Client: The target is a DUF1987 domain-containing protein from Acanthopleuribacteraceae.

Target sequence: MQKLELAKTVDTPQVSFDPTNGQFHVEGESYPENALDFYGPVFESLNQYIEMTNGPITAHFKLSYFNSSSSKCLLDIFDILEAFHSVGGKVTVNWYYQVEDEDIKESGEDFADDLSLNFSLVSFE

Starting binder: RRRRRRRRRMTRRFIRNLLILYLLFISSLASRFAEALRSGKQSRAAVISYYGMRLPRFFGYLGRLIARFRRKIRRQ

The predicted pose of the binder on its target:
């Protein structure tokens, strides 16, 4: 399996997924013109790794802004991760928020409320 | 006066964003059903089971967004 590497652009976050250690990163701002086109490869990489490797996933979300179409794609990512967890998969999600960013913190809480996987809110300065 | 106009703009934007989320969710559900029918499999039960877990999470998330927005408007 190849690494997923999506470089940050003006309207899309940096995304990486390393299949050798299960590290998944999403960082920056997300308001792509077509969210499904941007996030489609992300869904595919996660699903392929789960199917072929069945290894642990540690996900890091460090977003400063995301629009509604991106939030739908985030829900889809969390659905993939939760389904993996429900069948015994080892999943950890770290949701990073700046201490003063109440909106990002509360968004993480909203996502976490219906998930049984290990979801941690991590403040930073 | 000026508070009332600001609340209207915020509320309009919020409702638009909720509608976008809802339509995206419905669209993905419709596409999944159409795909199941096209494949010729009797997979209606499988699609219903798959989205049965997603429906409560999606509408729970929408409910939390609405509750948070109502608190924000009250503070305006």
């Amino acid at each position: 399996m190849q690494k997923l590497e999506l470089a940050k652009t003006v309207d899309t976050p940096q995304v990486s997924f390393d299949p050798t250690n299960g590290q998944f990163h999403v960082e920056g701002e997300s308001y792509p013109e077509n969210a499904l086109d941007f996030y489609g490869p992300v869904f595919e990489s996660l699903n392929q790794y789960i199917e072929m490797t069945n290894g642990p996933i540690t996900a890091h979300f460090k977003l400063s802004y995301f629009n509604s179409s991106s939030s739908k794609c985030l829900l889809d990512i969390f659905d993939i991760l939760e389904a993996f967890h429900s069948v015994g998969g080892k999943v950890t999600v770290n949701w990073y928020y700046q201490v003063e960013d109440e909106d990002i913190k509360e968004s993480g809480e909203d996502f976490a409320d219906d998930l049984s996987l290990n979801f941690s809110l991590v403040s930073f300065e | 006066r000026r508070r009332r106009r600001r609340r209207r703009r915020m509320t309009r934007r919020f409702i638009r964003n909720l509608l976008i989320l809802y339509l995206l969710f419905i669209s993905s559900l419709a596409s999944r059903f159409a795909e199941a029918l096209r494949s010729g499999k009797q997979s209606r039960a499988a699609v219903i089971s798959y989205y049965g877990m997603r429906l409560p999470r999606f509408f729970g998330y929408l409910g939390r967004l609405i509750a948070r927005f109502r608190r924000k408007i009250r503070r305006q």

Consultant: All structures and binding effects here come from computation, not measurement.

Client: What does the binder swap Ser28Asp do?

Consultant: It is predicted to be beneficial. Ser28, in the binder's first helix, only grazes target Lys72, whereas aspartate forms a salt bridge with it. That attraction apparently outweighs repulsion from nearby target Asp76. Asp28 joins the baseline, the best design so far.

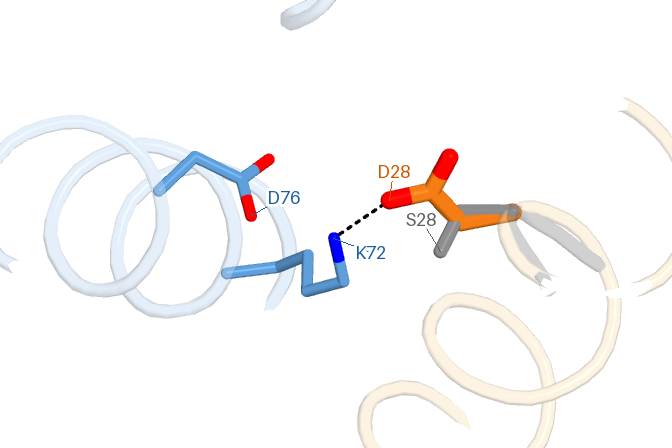
Ser28Asp, with the old side chain gray, the new one orange, and target Lys72 and Asp76 blue. The close-ups each come from a single predicted structure, whose polar contacts are dashed; the text counts only contacts that most of the models share.

Client: What about Leu24Phe, Arg54Pro and Arg64Ala together?

Consultant: They are predicted to be strongly deleterious. In the baseline, Leu24 rests against target Ser69 and Lys72. On the second helix, Arg54 forms salt bridges with target Asp76 and Asp79, and Arg64 with target Asp113 and Asp114. The variant cannot be placed reliably. Lost charges, a helix-breaking proline or added bulk could each contribute.

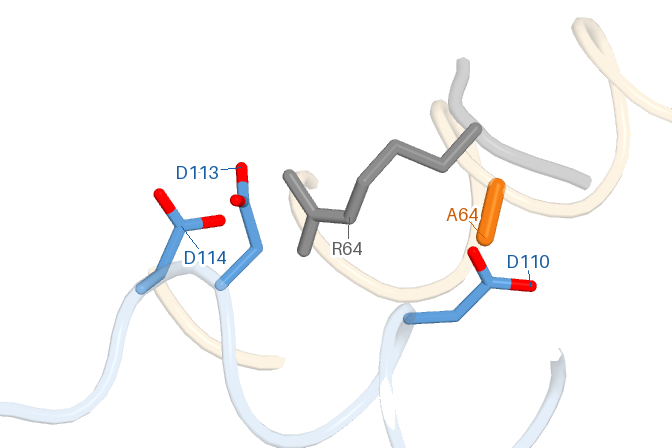
Arg64Ala, overlaid on the earlier pose, with target Asp110, Asp113 and Asp114.

Client: And Tyr61Arg?

Consultant: This is a much poorer predicted binder. Tyr61, in the second helix, lies against target Leu75, Asp110 and Phe111. With arginine, no dependable bound arrangement emerges, perhaps because a flexible, charged chain cannot replace a broad ring on this largely hydrophobic patch.

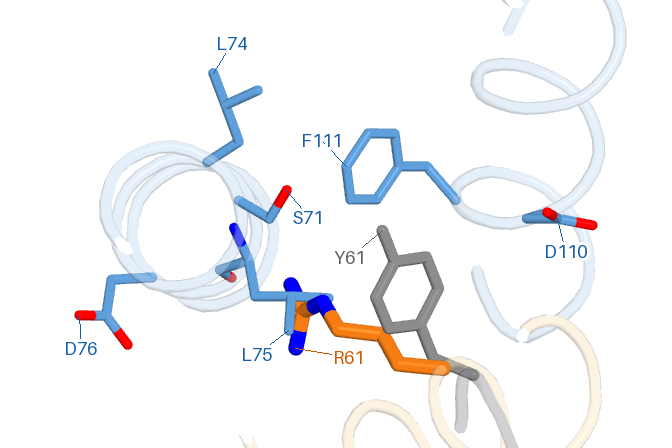
Tyr61Arg, overlaid on the earlier pose, with target residues including Leu75, Asp110 and Phe111.

Client: How does Arg1Met fare?

Consultant: It is predicted to be neutral. Neither residue makes lasting target contact from this terminal loop. Binder Leu21 loses contact with target Ser68 at no evident cost, and the baseline keeps Arg1.

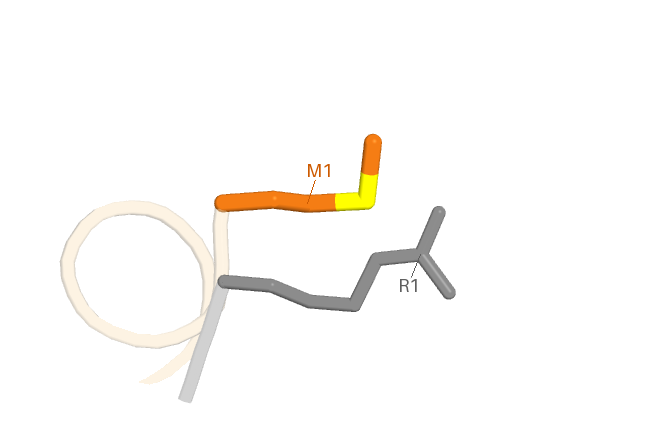
Arg1Met, with no target residue close enough to draw.

Client: What happens with Tyr61Leu?

Consultant: The modelled interaction gets much weaker, and the binder's placement becomes uncertain. Leucine is hydrophobic but smaller than tyrosine and not flat. Since arginine also fares badly, the patch at target Leu75 and Phe111 seems to need something of the ring's size and shape.

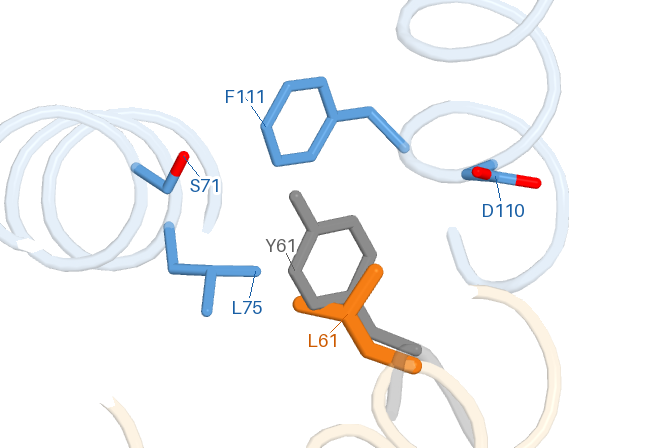
Tyr61Leu with target Ser71, Leu75, Asp110 and Phe111.

Client: The next round combines Asn17Gln, Arg54Lys and Arg64Tyr.

Consultant: That set is predicted to be very harmful, and it yields no trustworthy complex. In the baseline, first-helix Asn17 only brushes target Ser68, while both arginines pair with target aspartates. Lysine keeps the charge and tyrosine does not, so Arg64Tyr is a plausible cause, though it is not isolated.

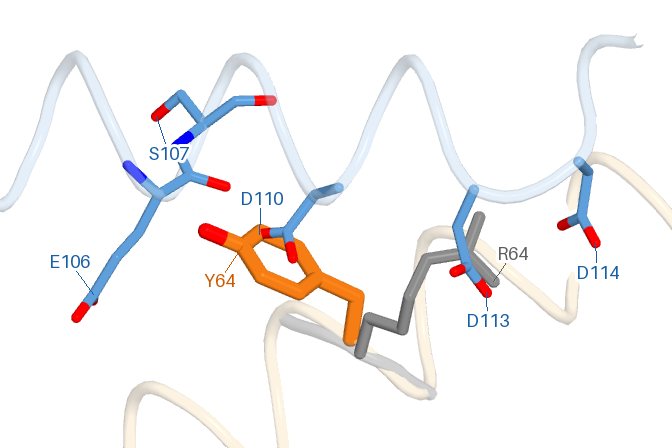
Arg64Tyr, overlaid on the earlier pose, with target residues including Asp110, Asp113 and Asp114.

Client: And Asp28Gln, Arg54Lys and Arg68Ser?

Consultant: They give a far poorer predicted binder, with no reliable placement. Glutamine lacks the charge that pairs Asp28 with target Lys72. Serine lacks the charge and reach that link second-helix Arg68 to target Glu106 and Asp110. Either loss could matter, but this round cannot apportion the damage.

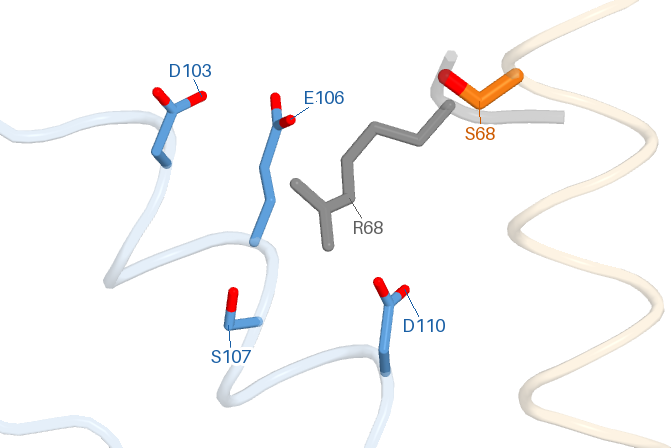
Arg68Ser, overlaid on the earlier pose, with target Asp103, Glu106, Ser107 and Asp110.

Client: What about Leu23Arg, Phe25Tyr and Arg32Gln?

Consultant: The modelled interaction gets stronger, and all three first-helix swaps enter the baseline. Phe25 lies against target Lys72. Tyrosine keeps that contact, reaches target Leu75 and hydrogen-bonds to target Asp79, as its added hydroxyl allows. Position 23 stays off the interface, while Gln32, unlike Arg32, lightly touches target Lys72 and Asp76.

Elsewhere, binder Asn17 gains a backbone hydrogen bond with target Ser68, and binder Asp28 and Tyr50 settle against target Lys72 and Ala83, respectively. Binder Arg54 no longer sits near the like-charged Lys72, and binder Leu21 loses its Ser68 contact. Tyr25 offers a tempting explanation, but the gain belongs to the set.

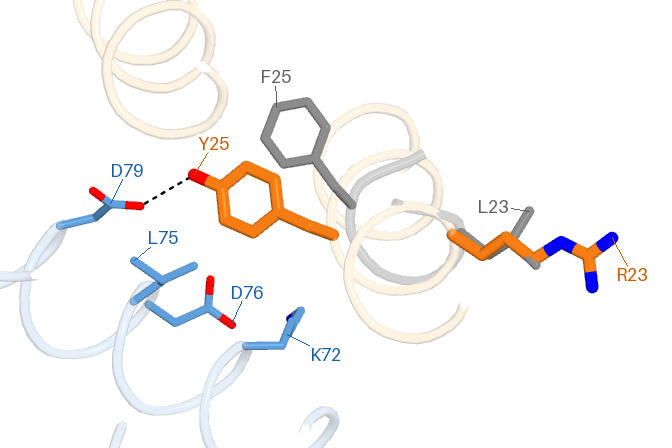
Phe25Tyr and Leu23Arg with target Lys72, Leu75, Asp76 and Asp79.

Client: How do Leu19Gly, Ile20Leu and Glu35Ala compare with that?

Consultant: They are predicted to be neutral, so the baseline stands. All sit in the first helix, where positions 19 and 35 have no stable target contact before or after. Ile20 nestles against target Ser68, which leucine only skims.

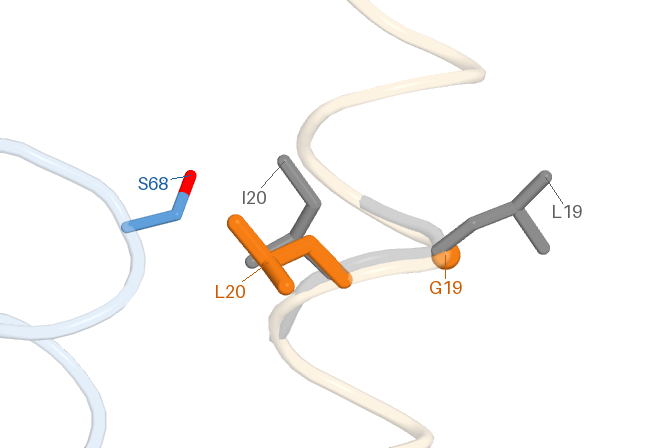
Ile20Leu and Leu19Gly with target Ser68.

Client: And Ala30Ile?

Consultant: It is predicted to be harmless, but brings no gain and is not kept. Neither residue engages the target from this first-helix position, so the added bulk presumably has nothing to grip.

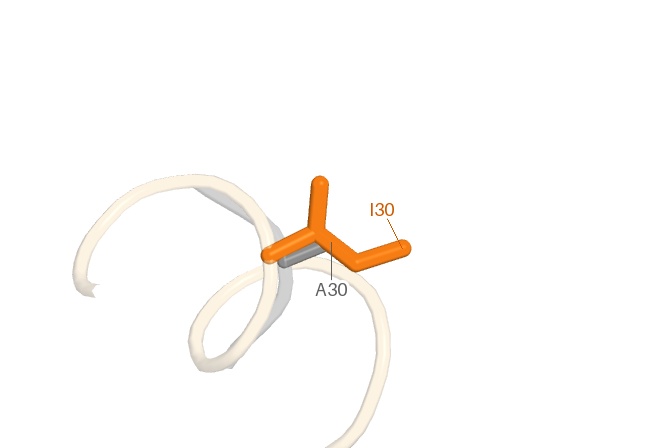
Ala30Ile, with no target residue close enough to draw.

Client: What does Leu19Gly do alone?

Consultant: The modelled interaction is about the same, and Leu19 stays. Neither residue holds a target contact. Glycine often destabilizes helices, but no penalty shows here.

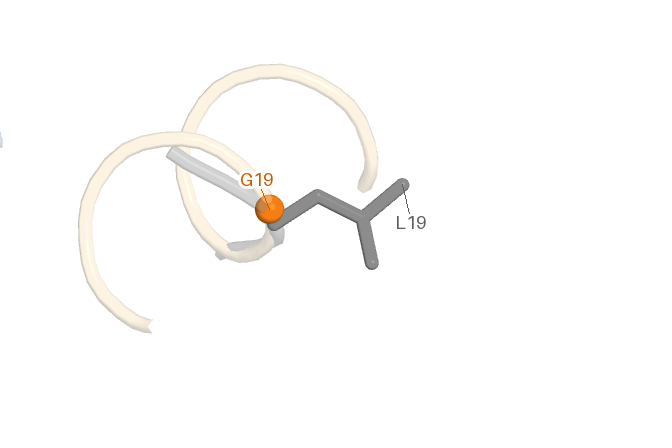
Leu19Gly, with no target residue near enough to show.

Client: And Ile20Leu alone?

Consultant: It is predicted to be neutral. Contact with target Ser68 loosens, while binder Arg57 gains contact with target Glu82 and binder Arg68 hydrogen-bonds to target Ser107. A similarly sized hydrophobic residue seems acceptable here, though the baseline retains Ile20.

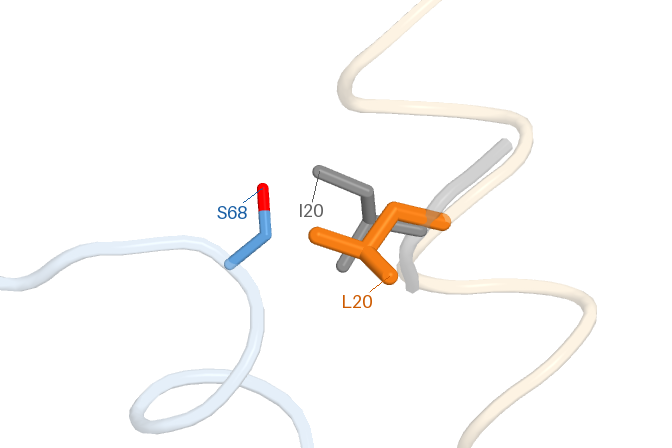
Ile20Leu with target Ser68.

Client: What if Ile20Leu comes with Arg64Tyr and Arg68Gly?

Consultant: That is predicted to be highly deleterious, leaving no credible bound structure. In the baseline, Arg64 pairs with target Asp113 and Asp114 and hydrogen-bonds to the backbone of target Asp110, whose side chain pairs with binder Arg68. Because Ile20Leu alone is neutral, losing one or both arginines beside this acidic stretch is the likelier cause.

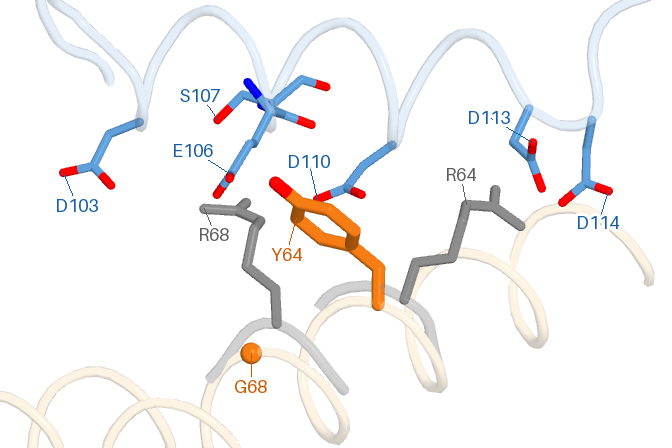
Arg64Tyr and Arg68Gly, overlaid on the earlier pose, with target residues including Glu106, Asp110, Asp113 and Asp114.

Client: How about Leu24Val, Arg64Lys and Arg75Lys?

Consultant: The result is a much poorer predicted binder. Position 24 shifts from target Ser69 to Lys72, and binder Ile20 loses target Ser68. Lys64 keeps the salt bridges but not the hydrogen bond to the target's Asp110 backbone. Farther along the second helix, Lys75 loses Arg75's salt bridge to target Glu102. Reach and shape seem to matter even when charge is conserved, though no single swap can be blamed.

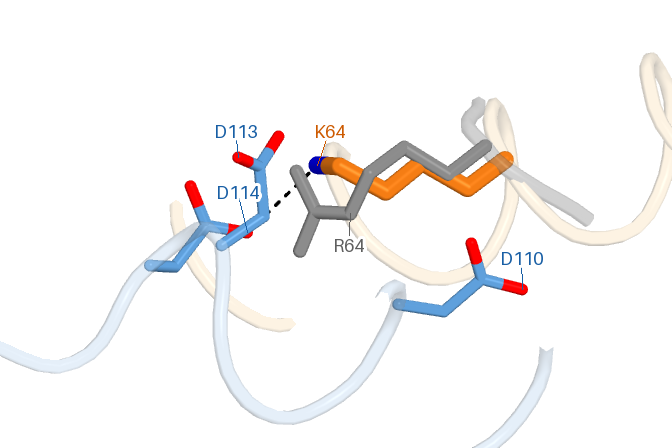
Arg64Lys with target Asp110, Asp113 and Asp114.

Client: What about Arg54Lys by itself?

Consultant: It is predicted to be harmless, though it is not carried forward. Lysine keeps the salt bridges to target Asp76 and Asp79 but fits less snugly against Asp79. Binder Tyr25 loses its hydrogen bond, while binder Asp28 and Tyr50 gain contacts with target Leu36 and Asp79, respectively. Positive charge appears to be the main need, which points to the accompanying swaps in the earlier Arg54Lys combinations.

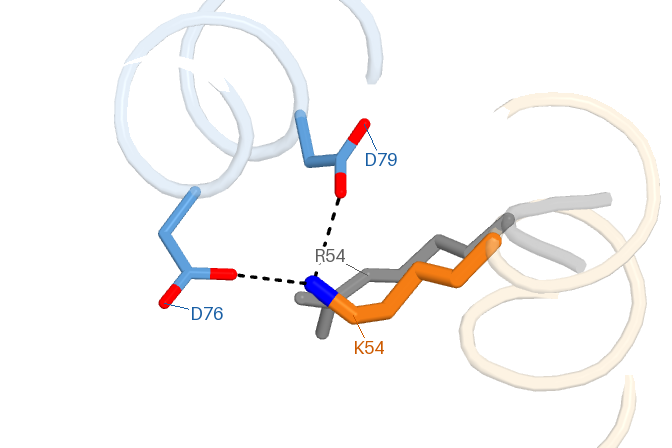
Arg54Lys with target Asp76 and Asp79.

Client: And Ile20Tyr, Leu21Val and Gly60Ala?

Consultant: The modelled interaction gets far weaker. Position 20 moves from target Ser68 to Ser69, and position 21 from target Lys72 to Ser68. Binder Asn17 loses its hydrogen bond, and binder Tyr25 loses target Leu75. Second-helix position 60 just grazes target Asp114 either way. The altered side-chain sizes may unseat the first helix, but their effects are not separated.

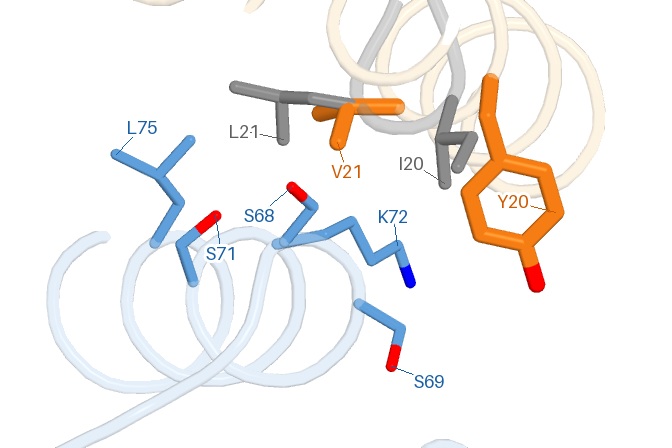
Leu21Val and Ile20Tyr with target Ser68, Ser69, Ser71, Lys72 and Leu75.

Client: What does Arg54Asp do?

Consultant: It is predicted to be severely harmful, and the binder has no convincing placement. Where arginine or lysine pairs with target Asp76 and Asp79, aspartate would bring a negative charge, probably turning attraction into repulsion.

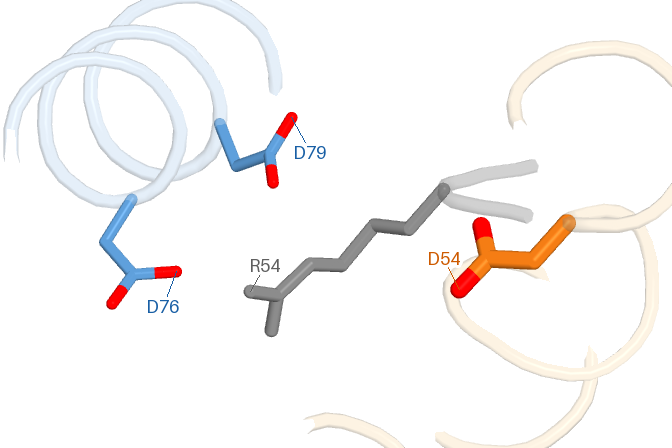
Arg54Asp, overlaid on the earlier pose, with target Asp76 and Asp79.

Client: Which design comes out best overall?

Consultant: The baseline carrying Leu23Arg, Phe25Tyr, Ser28Asp and Arg32Gln. It is a far better predicted binder than the starting design, with a confidently modelled interface.

Final sequence: RRRRRRRRRMTRRFIRNLLILYRLYISDLASQFAEALRSGKQSRAAVISYYGMRLPRFFGYLGRLIARFRRKIRRQ

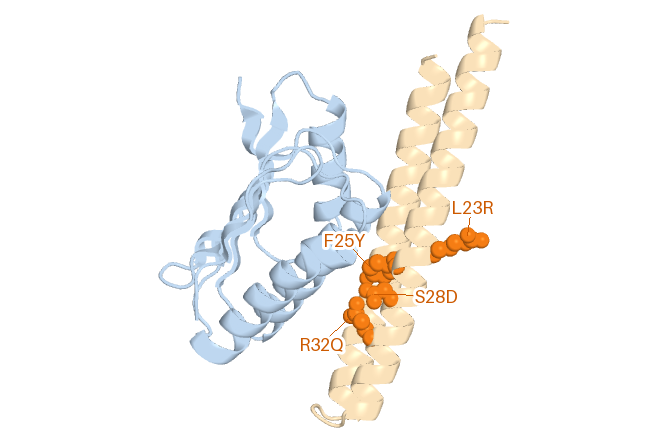
The final complex, with the target pale blue, the binder pale orange and side chains that differ from the start as orange spheres.

Client: So what does this target want from a binder?

Consultant: The predictions favor a positive second helix facing the target's acidic surface. Binder Arg54 and Arg57 serve the area around target Asp79, while binder Arg64, Arg68 and Arg75 follow the target stretch from Asp114 to Glu102. Lysine suffices at 54, but the other arginines are never changed singly. Binder Phe58 and Tyr61 cover target Leu75, and an aromatic ring appears preferred at 61.

On the first helix, they favor a negative residue at 28 for target Lys72 and closely fitting hydrophobic side chains at 20, 21 and 24. Asn17 and Tyr25 add hydrogen bonds, although their separate value is unknown. The swaps tried at binder positions 1, 19, 30 and 35, away from the interface, offer no predicted gain.

The predictions argue against a negative charge at 54, leucine or arginine at 61, and combinations that remove the interface arginines or resize the first helix's hydrophobic contacts.